The target is dihydrodipicolinate reductase from Alphaproteobacteria.

Target sequence: MHLRLTAAALLFALPAFAQDLATGEAITAAISGNTVQGSMVASGAYTEFYAEDGTIKGDGYTGTWKVEGDTMCFDYGEGANCWGVRINGDQVAWIKDGAEDGTGTLVKGNPNNF

Starting antibody Fv, with heavy (HC) and light (LC) chains each numbered sequentially: VH: QVQLQESGPGLVKPSETLSLTCTVSGFSISFFGWHWVRQAPGKGLEWLGVILSDGDTYYNTPFTSRLTISVDTSKNQFSLKLSSVTAADTAVYYCARNAFNGLNHWGQGTLVTVSS VL: EIVLTQSPDFQSVTPKEKVTITCRASQSVDYRLHWYQQKPDQSPKLLIKHISTLESGIPSRFSGSGSGTDFTLTINSLEAEDAATYYCQQSSSFPFTFGQGTKLEIK

In silico complex, binder last:
């Protein structure tokens, strides 16, 4: 599936697509052992390392992550919250109930040494 | 465990600036959104504004000209300044954190009285 | 700005009764509708996040429902400790807004 959108190729408003959410396998392959640097609509910028053992490591905090079905779940000690994930190259989007709650860029490894 | 604690003067004179600090422990202020909410005596909750992890601020419309929210990352604190206060600004002021789940941590609140 | 209108403003209730509180939004808030409980002289406490998800430690007698612009908080078999003021709140867009509140008292 070559759904590629470029600014040069699409000068009109992009059509509304039902964008494919990643499978749980694709989420694990992209996220496990890697970092996401991005922004959430309601909370702003973040950088998090997602360790293979299911640990989230951030700047001065930790949590746990896991894949359940085709969702990624995050728990910072107060219960899990789960999003669908759209992955396009190194770009990720966090999707819940059709809404994009945030975005991020995948970075290999743990460059911030969290 | 995350704890938030408001501090500042409980009495402020009319026309002066109300200044409060929220000290955060158990979590880095570098992540999530950090909010101020107030409640006048006998009234409902009023959202004042937020500072996000990237430093962007959003203020409730009535306060855009008088309100400043700022952060001091070295002290793990964020602050509220409300200029040109009147008796209508008398309220309990709360700091709170948004972590994807609504405002899930609150300070205990501090009463600020605006009086001569 | 999204206006949230709660109903009723006040309700006097008997223990063990079912209580419902409604919240109507002036425009859709997607799933970003939350409920808070505030007891006298206390900070607000998050009860329900994202329409229907109970916050950790909240008794199962509390539930939330709704979609679009119409939302309901339900207390099944009210207990005396549930006497409080309840607020809905949206986080769909800035400025965040609260409903005006619903005060529950025990008969």
């Amino acid at each position: 599936m070559h759904l590629r959108l470029t600014a040069a190729a699409l000068l009109f408003a992009l059509p509304a697509f039902a964008q494919d959410l990643a499978t749980g396998e694709a989420i694990t392959a992209a996220i496990s052992g890697n970092t996401v640097q991005g922004s959430m609509v309601a909370s702003g910028a973040y950088t998090e390392f997602y360790a293979e053992d299911g640990t989230i490591k951030g700047d001065g905090y930790t949590g746990t992550w896991k894949v359940e079905g085709d969702t990624m779940c995050f728990d910072y000690g107060e219960g899990a919250n789960c999003w669908g994930v759209r992955i396009n190259g190194d770009q990720v989007a966090w999707i819940k109930d059709g809404a994009e709650d945030g975005t991020g860029t995948l970075v290999k490894g743990n460059p911030n040494n969290f | 465990q995350v704890q938030l604690q408001e501090s500042g003067p409980g009495l402020v004179k009319p026309s002066e600036t109300l200044s409060l600090t929220c000290t955060v422990s158990g979590f880095s202020i570098s992540f999530f959104g950090w909010h101020w909410v107030r409640q006048a005596p006998g009234k409902g909750l009023e959202w004042l504004g937020v500072i996000l992890s990237d430093g962007d601020t959003y203020y409730n419309t009535p306060f855009t000209s008088r309100l400043t929210i700022s952060v001091d990352t070295s002290k793990n604190q964020f602050s509220l300044k409300l200029s040109s206060v009147t008796a209508a600004d008398t309220a309990v002021y709360y700091c709170a954190r948004n972590a994807f789940n609504g405002l899930n941590h609150w300070g205990q609140g501090t009463l600020v009285t605006v009086s001569s | 700005e999204i206006v949230l209108t709660q109903s009723p403003d006040f309700q006097s209730v008997t223990p063990k009764e079912k209580v419902t509180i409604t919240c109507r939004a002036s425009q859709s808030v997607d799933y970003r509708l939350h409920w808070y409980q505030q007891k006298p002289d206390q900070s607000p406490k998050l009860l329900i996040k994202h329409i229907s998800t109970l916050e950790s430690g909240i008794p199962s007698r509390f539930s939330g429902s709704g979609s679009g612009t119409d939302f309901t908080l339900t207390i099944n078999s009210l207990e005396a400790e549930d006497a409080a003021t309840y607020y809905c709140q949206q986080s769909s867009s800035f400025p965040f807004t609260f409903g005006q509140g619903t005060k529950l008292e025990i008969k």

All structures and binding effects here are computed estimates that only experiments could confirm.

## Trial 1: HC 31 and 53

Q: HC Phe31 rests against target Tyr46, Glu48 and Tyr61, while HC Ser53 hydrogen-bonds to the backbone of target Ser43 and Ala45. Would HC p.Phe31Leu/p.Ser53Phe be preferred over the starting design?

A: No, the start is predicted to bind better. The variant has no reliable pose, but a lost ring at 31 or crowding at 53 could be responsible.

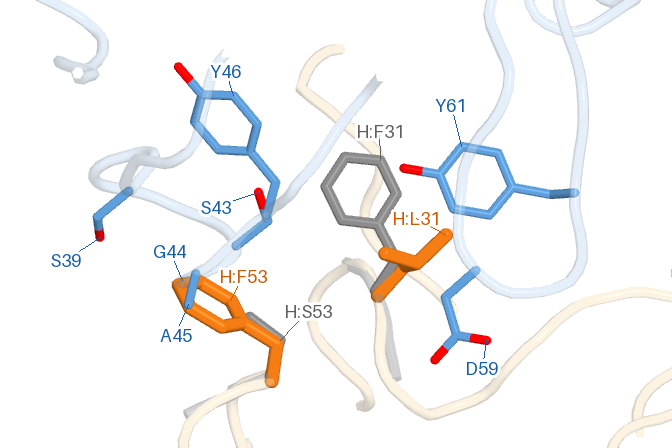
HC p.Phe31Leu/p.Ser53Phe overlaid on the earlier pose, with old side chains gray, new ones orange and target residues, including Ser43, Ala45 and Tyr61, blue. Here and below, any dashes link polar atoms that lie close in one sampled model; the text counts only contacts that most of the models share.

## Trial 2: LC 50

Q: LC His50 only grazes target Lys96. Could LC p.His50Leu cost the binder some of its grip?

A: Yes, the predicted grip loosens sharply, and no convincing pose emerges. So faint a contact does not explain so large a loss.

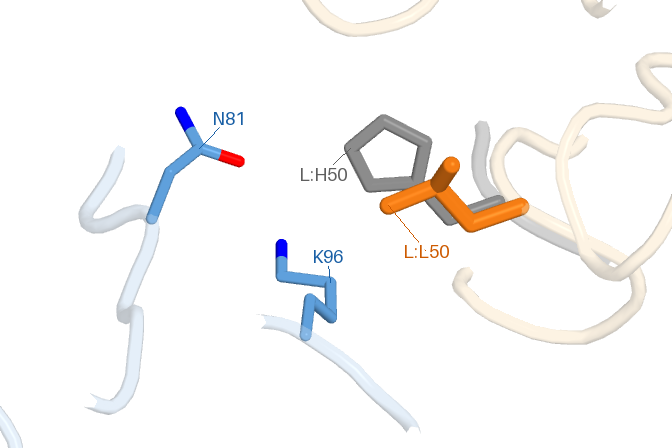
LC p.His50Leu beside target Asn81 and Lys96.

## Trial 3: LC 31 and 94

Q: LC Tyr31 lies against target Asp97 and Asp101, hydrogen-bonding to the latter, and LC Phe94 brushes target Val41. What is the expected outcome of LC p.Tyr31Phe/p.Phe94Val?

A: Probably much diminished binding, with an uncertain pose. Phenylalanine lacks the hydroxyl that suits an aspartate partner, a plausible cause, though shrinking residue 94 may also matter.

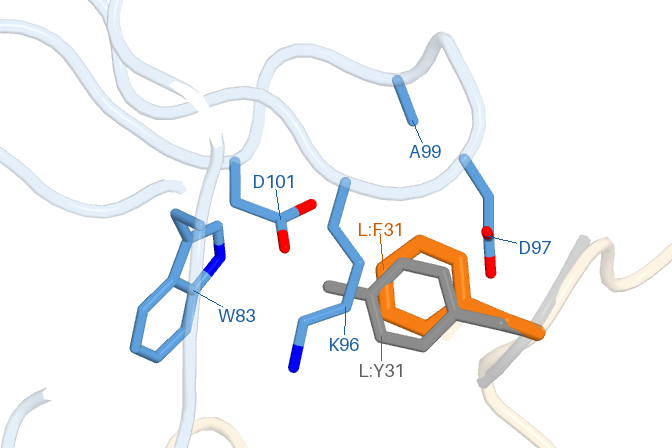
LC p.Tyr31Phe overlaid on the earlier pose near target Asp97 and Asp101.

## Trial 4: HC 32 and 53

Q: HC Phe32 leans on target Ser43, whose backbone bonds to HC Ser53. Would HC p.Phe32Tyr/p.Ser53Lys engage the target better than the running best?

A: No, the running best is predicted to bind far better, and the variant cannot be placed reliably. Lysine, like phenylalanine, may be too large so near the target backbone, although neither is tested alone.

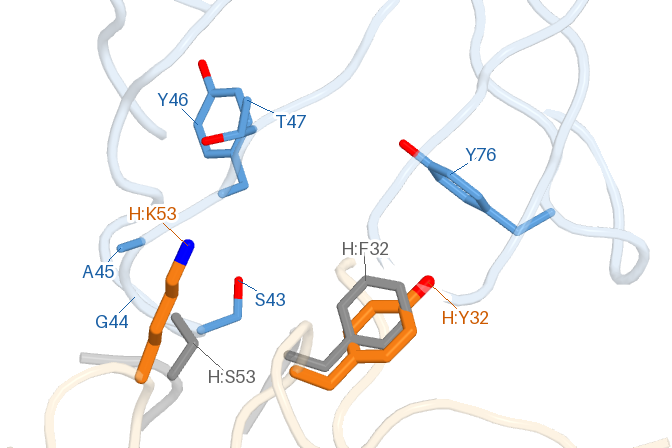
HC p.Phe32Tyr/p.Ser53Lys overlaid on the earlier pose near target Ser43, Ala45 and Tyr76.

## Trial 5: HC 99 and LC 30

Q: HC Ala99, in CDR-H3, makes no lasting target contact, and LC Asp30 skims target Ala99. Could HC p.Ala99Tyr/LC p.Asp30Asn weaken the grip?

A: No, the modelled grip tightens, and both mutations are carried forward. HC Tyr99 hydrogen-bonds to target Asp75 and the backbone of Tyr76, Glu78 and Gly79, while packing against Tyr76 and Glu78. LC Asn30 still only skims its neighbour, and HC Phe32 loses its packing on target Ser43. The tyrosine probably contributes most, offering this loop both a ring and a hydroxyl, but its effect is not isolated.

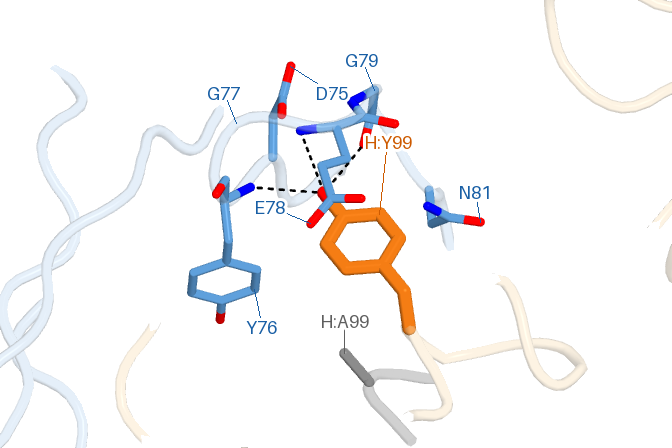
HC p.Ala99Tyr beside target Asp75, Tyr76, Glu78 and Gly79.

## Trial 6: HC 99 and 104

Q: HC Tyr99 holds the target stretch from Asp75 to Gly79, and HC Asn104 hydrogen-bonds to Glu78 within it. What should we expect from HC p.Tyr99Gln/p.Asn104Asp?

A: Much weaker predicted binding, without a dependable pose. Glutamine gives up the ring, and aspartate may be repelled by target Glu78. Either could hurt.

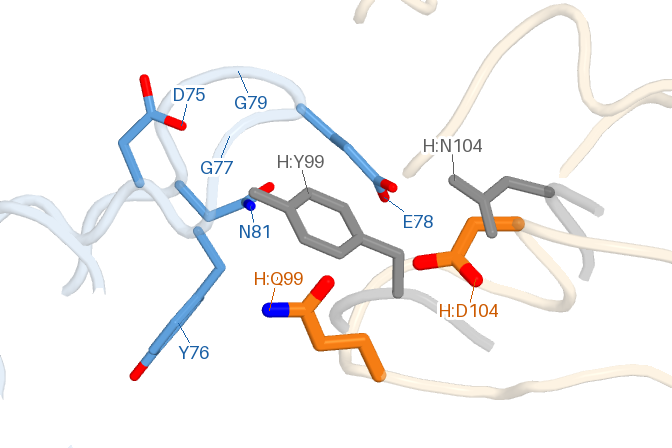
HC p.Tyr99Gln/p.Asn104Asp near target Asp75, Tyr76 and Glu78.

## Trial 7: HC 32 and 98

Q: HC Phe32 now sits against target Tyr76, while HC Asn98 lightly touches target Ala42 and Ser43. Would HC p.Phe32Lys/p.Asn98Glu be preferred?

A: No, the prediction favors the running best. HC Lys32 merely grazes target Ser43 and HC Glu98 stays marginal, although HC Phe100 gains contact with target Phe74. The likely cost is trading aromatic packing for charges that find no partner on the target.

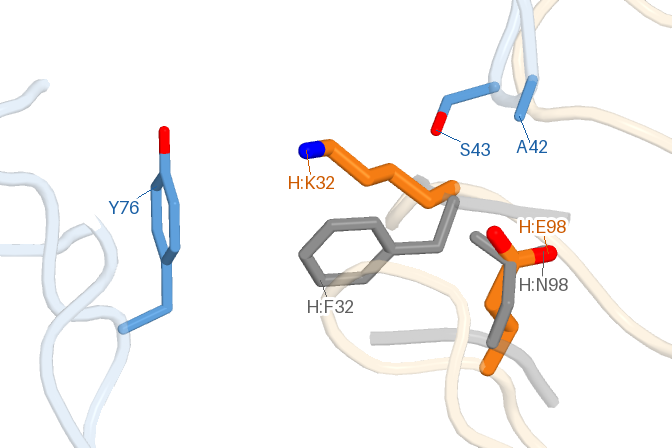
HC p.Phe32Lys/p.Asn98Glu with target Ala42, Ser43 and Tyr76.

## Trial 8: HC 33 and 54

Q: HC Gly33 just reaches target Ala42 and Ser43, and HC Asp54 rests on target Ala45. Could HC p.Gly33Ala/p.Asp54Ser cost some grip?

A: Yes, the computed grip loosens. HC Ala33 now presses on target Ser43, but HC Ser54 only brushes target Gly44 and Ala45. Lost packing at 54 may outweigh the gain, or the added methyl may fit poorly.

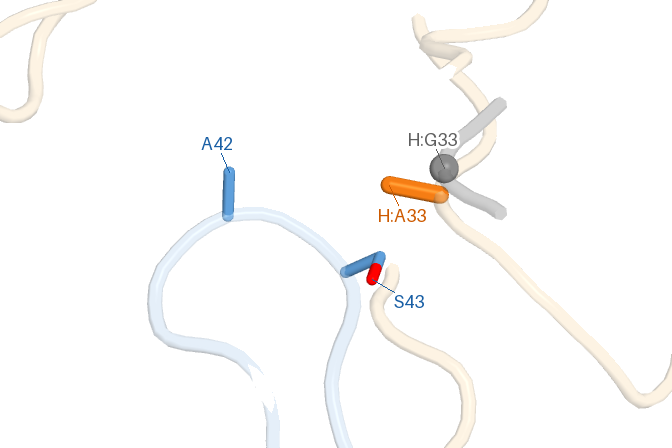
HC p.Gly33Ala beside target Ala42 and Ser43.

## Trial 9: HC 99 and LC 32

Q: HC Tyr99 bonds to target Asp75 and the adjoining loop, and LC Arg32 forms a salt bridge with target Asp101. What is the expected outcome of HC p.Tyr99Arg/LC p.Arg32Tyr?

A: Probably diminished binding. HC Arg99 forms a salt bridge with target Glu48 and hydrogen-bonds to Ser43 and Tyr76, but drops the bonds to Asp75, Glu78 and Gly79. LC Tyr32 lies against target Ala99 and Asp101, replacing the salt bridge with a hydrogen bond. Packing also shifts elsewhere, and the new contacts apparently do not repay those lost.

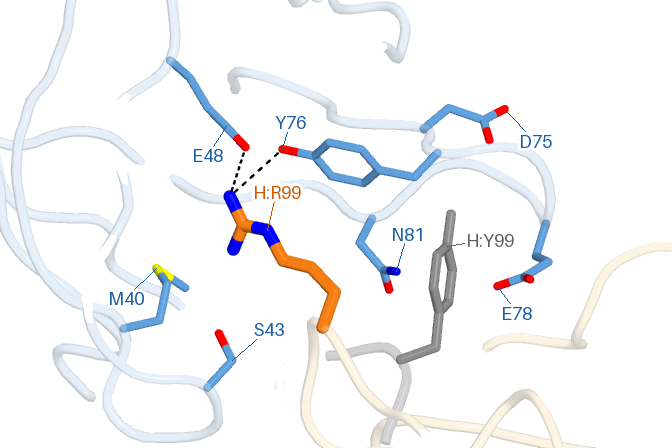
HC p.Tyr99Arg among target Ser43, Glu48, Tyr76 and Glu78.

## Trial 10: HC 27 and 54

Q: HC Phe27 grazes target Tyr76, and HC Asp54 sits on target Ala45. Would HC p.Phe27His/p.Asp54Glu outdo the running best?

A: No, the running best is modelled to bind better. HC Glu54 keeps its packing, but HC His27 has no steady contact. Target Tyr76 also loses its packing with HC Phe31 and its backbone bond to HC Tyr99, suggesting that the pair unsettles neighbouring contacts.

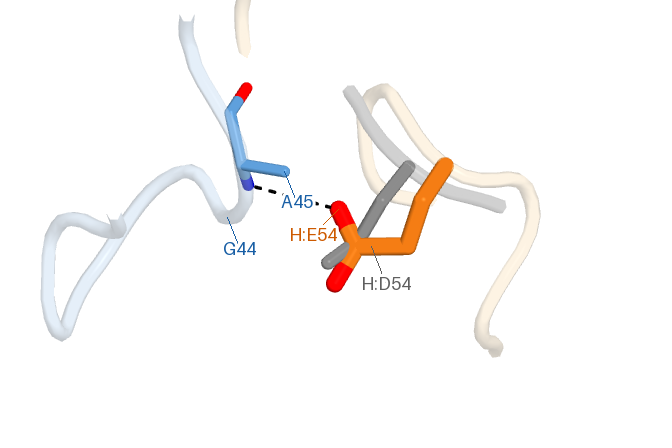
HC p.Asp54Glu beside target Gly44 and Ala45.

## Trial 11: HC 98 and LC 32

Q: HC Asn98 skims target Ala42 and Ser43, while LC Arg32 pairs with target Asp101. Could HC p.Asn98Leu/LC p.Arg32Lys loosen the grip?

A: No, the predicted grip tightens, and both mutations join the running best. HC Leu98 settles against target Ala42, and LC Lys32 keeps the salt bridge. HC Phe100 also reaches target Phe74, and LC Asn30 bonds to the backbone of target Asp97. Leucine plausibly suits the nonpolar alanine while lysine preserves the charge, but the credit cannot be divided.

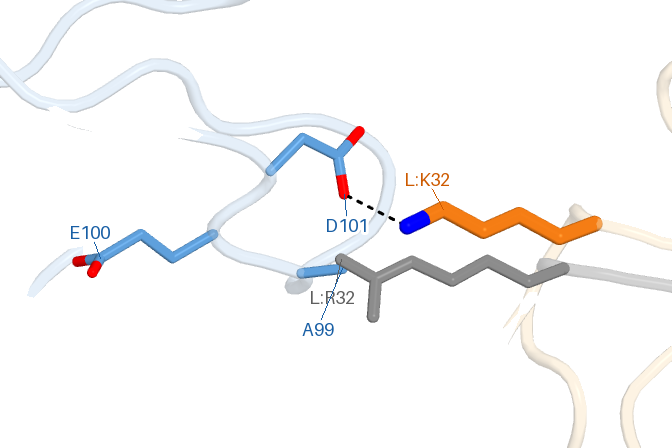
LC p.Arg32Lys near target Ala99, Glu100 and Asp101.

## Trial 12: HC 99 and LC 31

Q: HC Tyr99 lies along target Tyr76 and Glu78, and LC Tyr31 contacts target Lys96 and Asp97 while bonding to Asp101. What is expected of HC p.Tyr99Lys/LC p.Tyr31Trp?

A: Binding is predicted to fall steeply, with no trustworthy pose. Two hydrogen-bonding tyrosines go at once, and a positive charge at 99 apparently cannot compensate, even beside acidic residues.

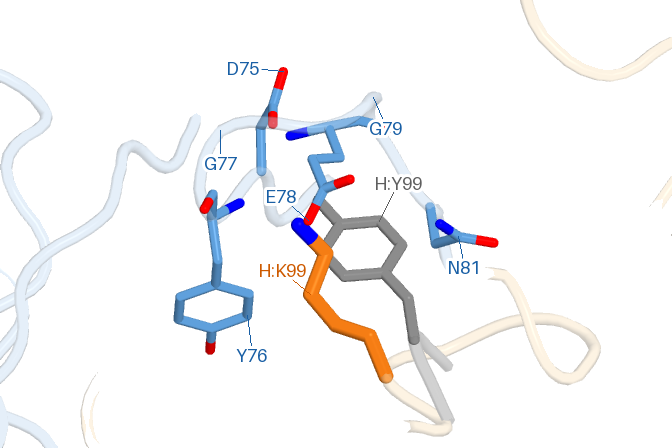
HC p.Tyr99Lys overlaid on the earlier pose near target Asp75, Tyr76 and Glu78.

## Trial 13: HC 27 and LC 31

Q: HC Phe27 brushes target Tyr76, and LC Tyr31 hydrogen-bonds to target Asp101. Would HC p.Phe27Val/LC p.Tyr31Trp be preferred?

A: No, the running best is predicted to bind far better, and the variant's placement is uncertain. Both tryptophan variants and the earlier phenylalanine variant lack the hydroxyl at LC 31, which suggests it matters, though each carries a second mutation.

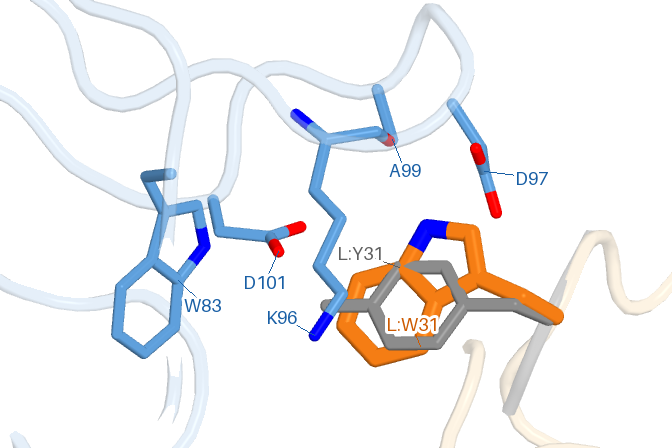
LC p.Tyr31Trp overlaid on the earlier pose near target Lys96, Asp97 and Asp101.

## Trial 14: HC 99 and LC 50

Q: HC Tyr99 bonds to target Asp75 and nearby backbone, while LC His50 grazes target Asn81 and Lys96. Could HC p.Tyr99His/LC p.His50Asn cost some grip?

A: Yes, the modelled grip loosens greatly, leaving no clear pose. Histidine may lack tyrosine's reach, but replacing LC His50 is already costly in trial 2, so either mutation could be responsible.

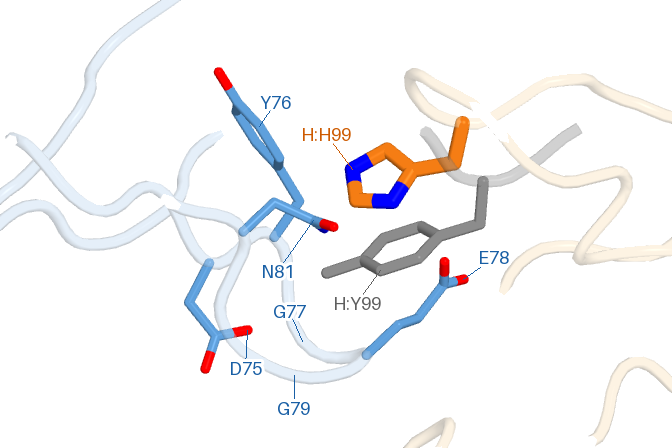
HC p.Tyr99His beside target Asp75, Tyr76 and Glu78.

## Trial 15: HC 56

Q: HC Asp56, in CDR-H2, has no consistent contact with the target. What is the expected outcome of HC p.Asp56Arg?

A: Probably improved binding, so the mutation is kept. HC Arg56 hydrogen-bonds to target Ser39, and HC Asp54 gains packing against target Gly44. Arginine's length and hydrogen-bond donors likely let it reach a partner that aspartate cannot.

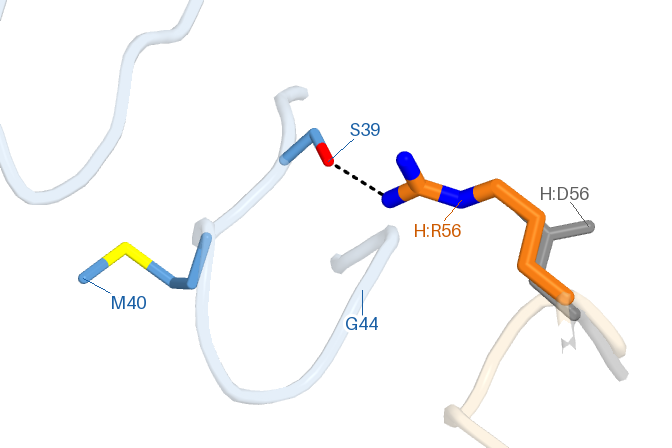
HC p.Asp56Arg with target Ser39, Met40 and Gly44.

## Trial 16: HC 54

Q: HC Asp54 lies against target Gly44 and Ala45 and bonds to the latter's backbone. Would HC p.Asp54Phe be preferred over the running best?

A: No, its predicted binding is far weaker, and its pose is unresolved. A phenyl side chain cannot supply such a bond and probably crowds the strand.

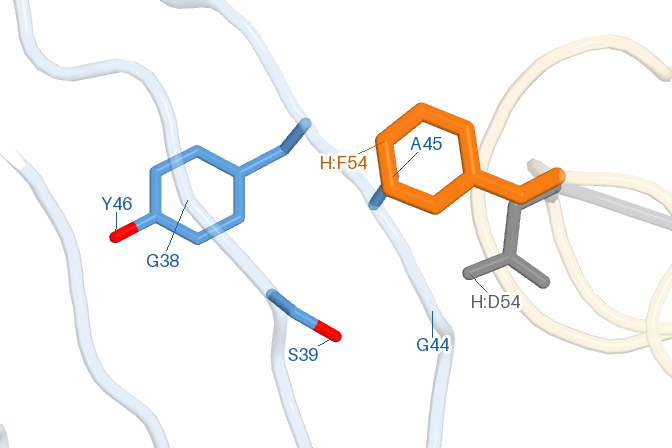
HC p.Asp54Phe overlaid on the earlier pose near target Gly44 and Ala45.

## Trial 17: HC 52

Q: HC Leu52 rests on target Ser43 and Gly44. Could HC p.Leu52His cost the binder some grip?

A: Yes, the computed grip loosens. HC His52 keeps those contacts and adds packing and a backbone bond at target Ala42. However, HC Asp54 loses its packing on target Gly44, and HC Arg56 its bond to target Ser39. The neighbours' losses seem to outweigh the local gain.

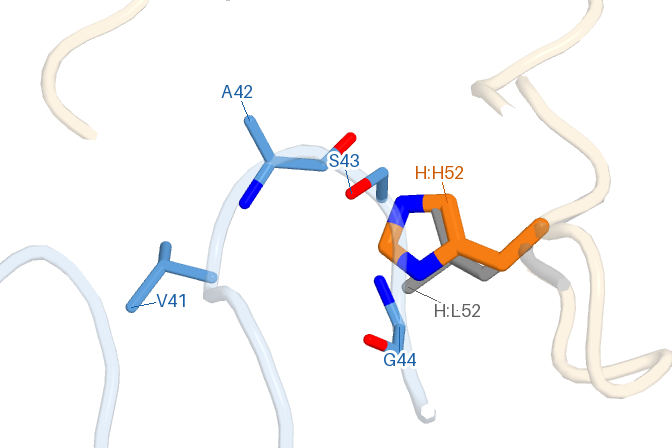
HC p.Leu52His beside target Ala42, Ser43 and Gly44.

## What this target wants

The overall best comes from trial 15 and is predicted to bind far better than the start, with a confidently modelled interface. It carries HC p.Asp56Arg/p.Asn98Leu/p.Ala99Tyr and LC p.Asp30Asn/p.Arg32Lys.

Final sequence: VH: QVQLQESGPGLVKPSETLSLTCTVSGFSISFFGWHWVRQAPGKGLEWLGVILSDGRTYYNTPFTSRLTISVDTSKNQFSLKLSSVTAADTAVYYCARLYFNGLNHWGQGTLVTVSS VL: EIVLTQSPDFQSVTPKEKVTITCRASQSVNYKLHWYQQKPDQSPKLLIKHISTLESGIPSRFSGSGSGTDFTLTINSLEAEDAATYYCQQSSSFPFTFGQGTKLEIK

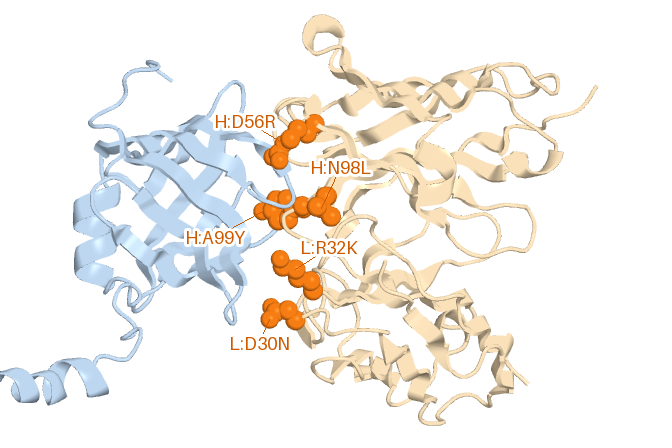
The final complex, with the target pale blue, the binder pale orange and side chains that differ from the start as orange spheres.

In CDR-H3, the predictions favor tyrosine at HC 99 against target Asp75 to Gly79, with HC Arg97, Asn104 and His105 offering charge and hydrogen bonds to target Glu78. The aromatic rings of HC Phe31, Phe32 and Phe100 gather on target Tyr76. In CDR-H2, they favor Leu52 and the small, polar Ser53 and Asp54 along target Ser43 to Ala45, with a long donor, Arg56, reaching target Ser39.

On the LC, they favor Tyr31 and a positive residue at 32 facing target Asp101, with lysine doing well together with HC Leu98. LC Asn30 adds a bond to the backbone of target Asp97, and LC His50 is worth keeping despite its faint contacts.

Single mutations argue against phenylalanine at HC 54, histidine at HC 52 and leucine at LC 50. Paired mutations argue, less firmly, against bulk at HC 53, new charges at HC 32, 98 or 104, and replacing either HC Tyr99 or LC Tyr31.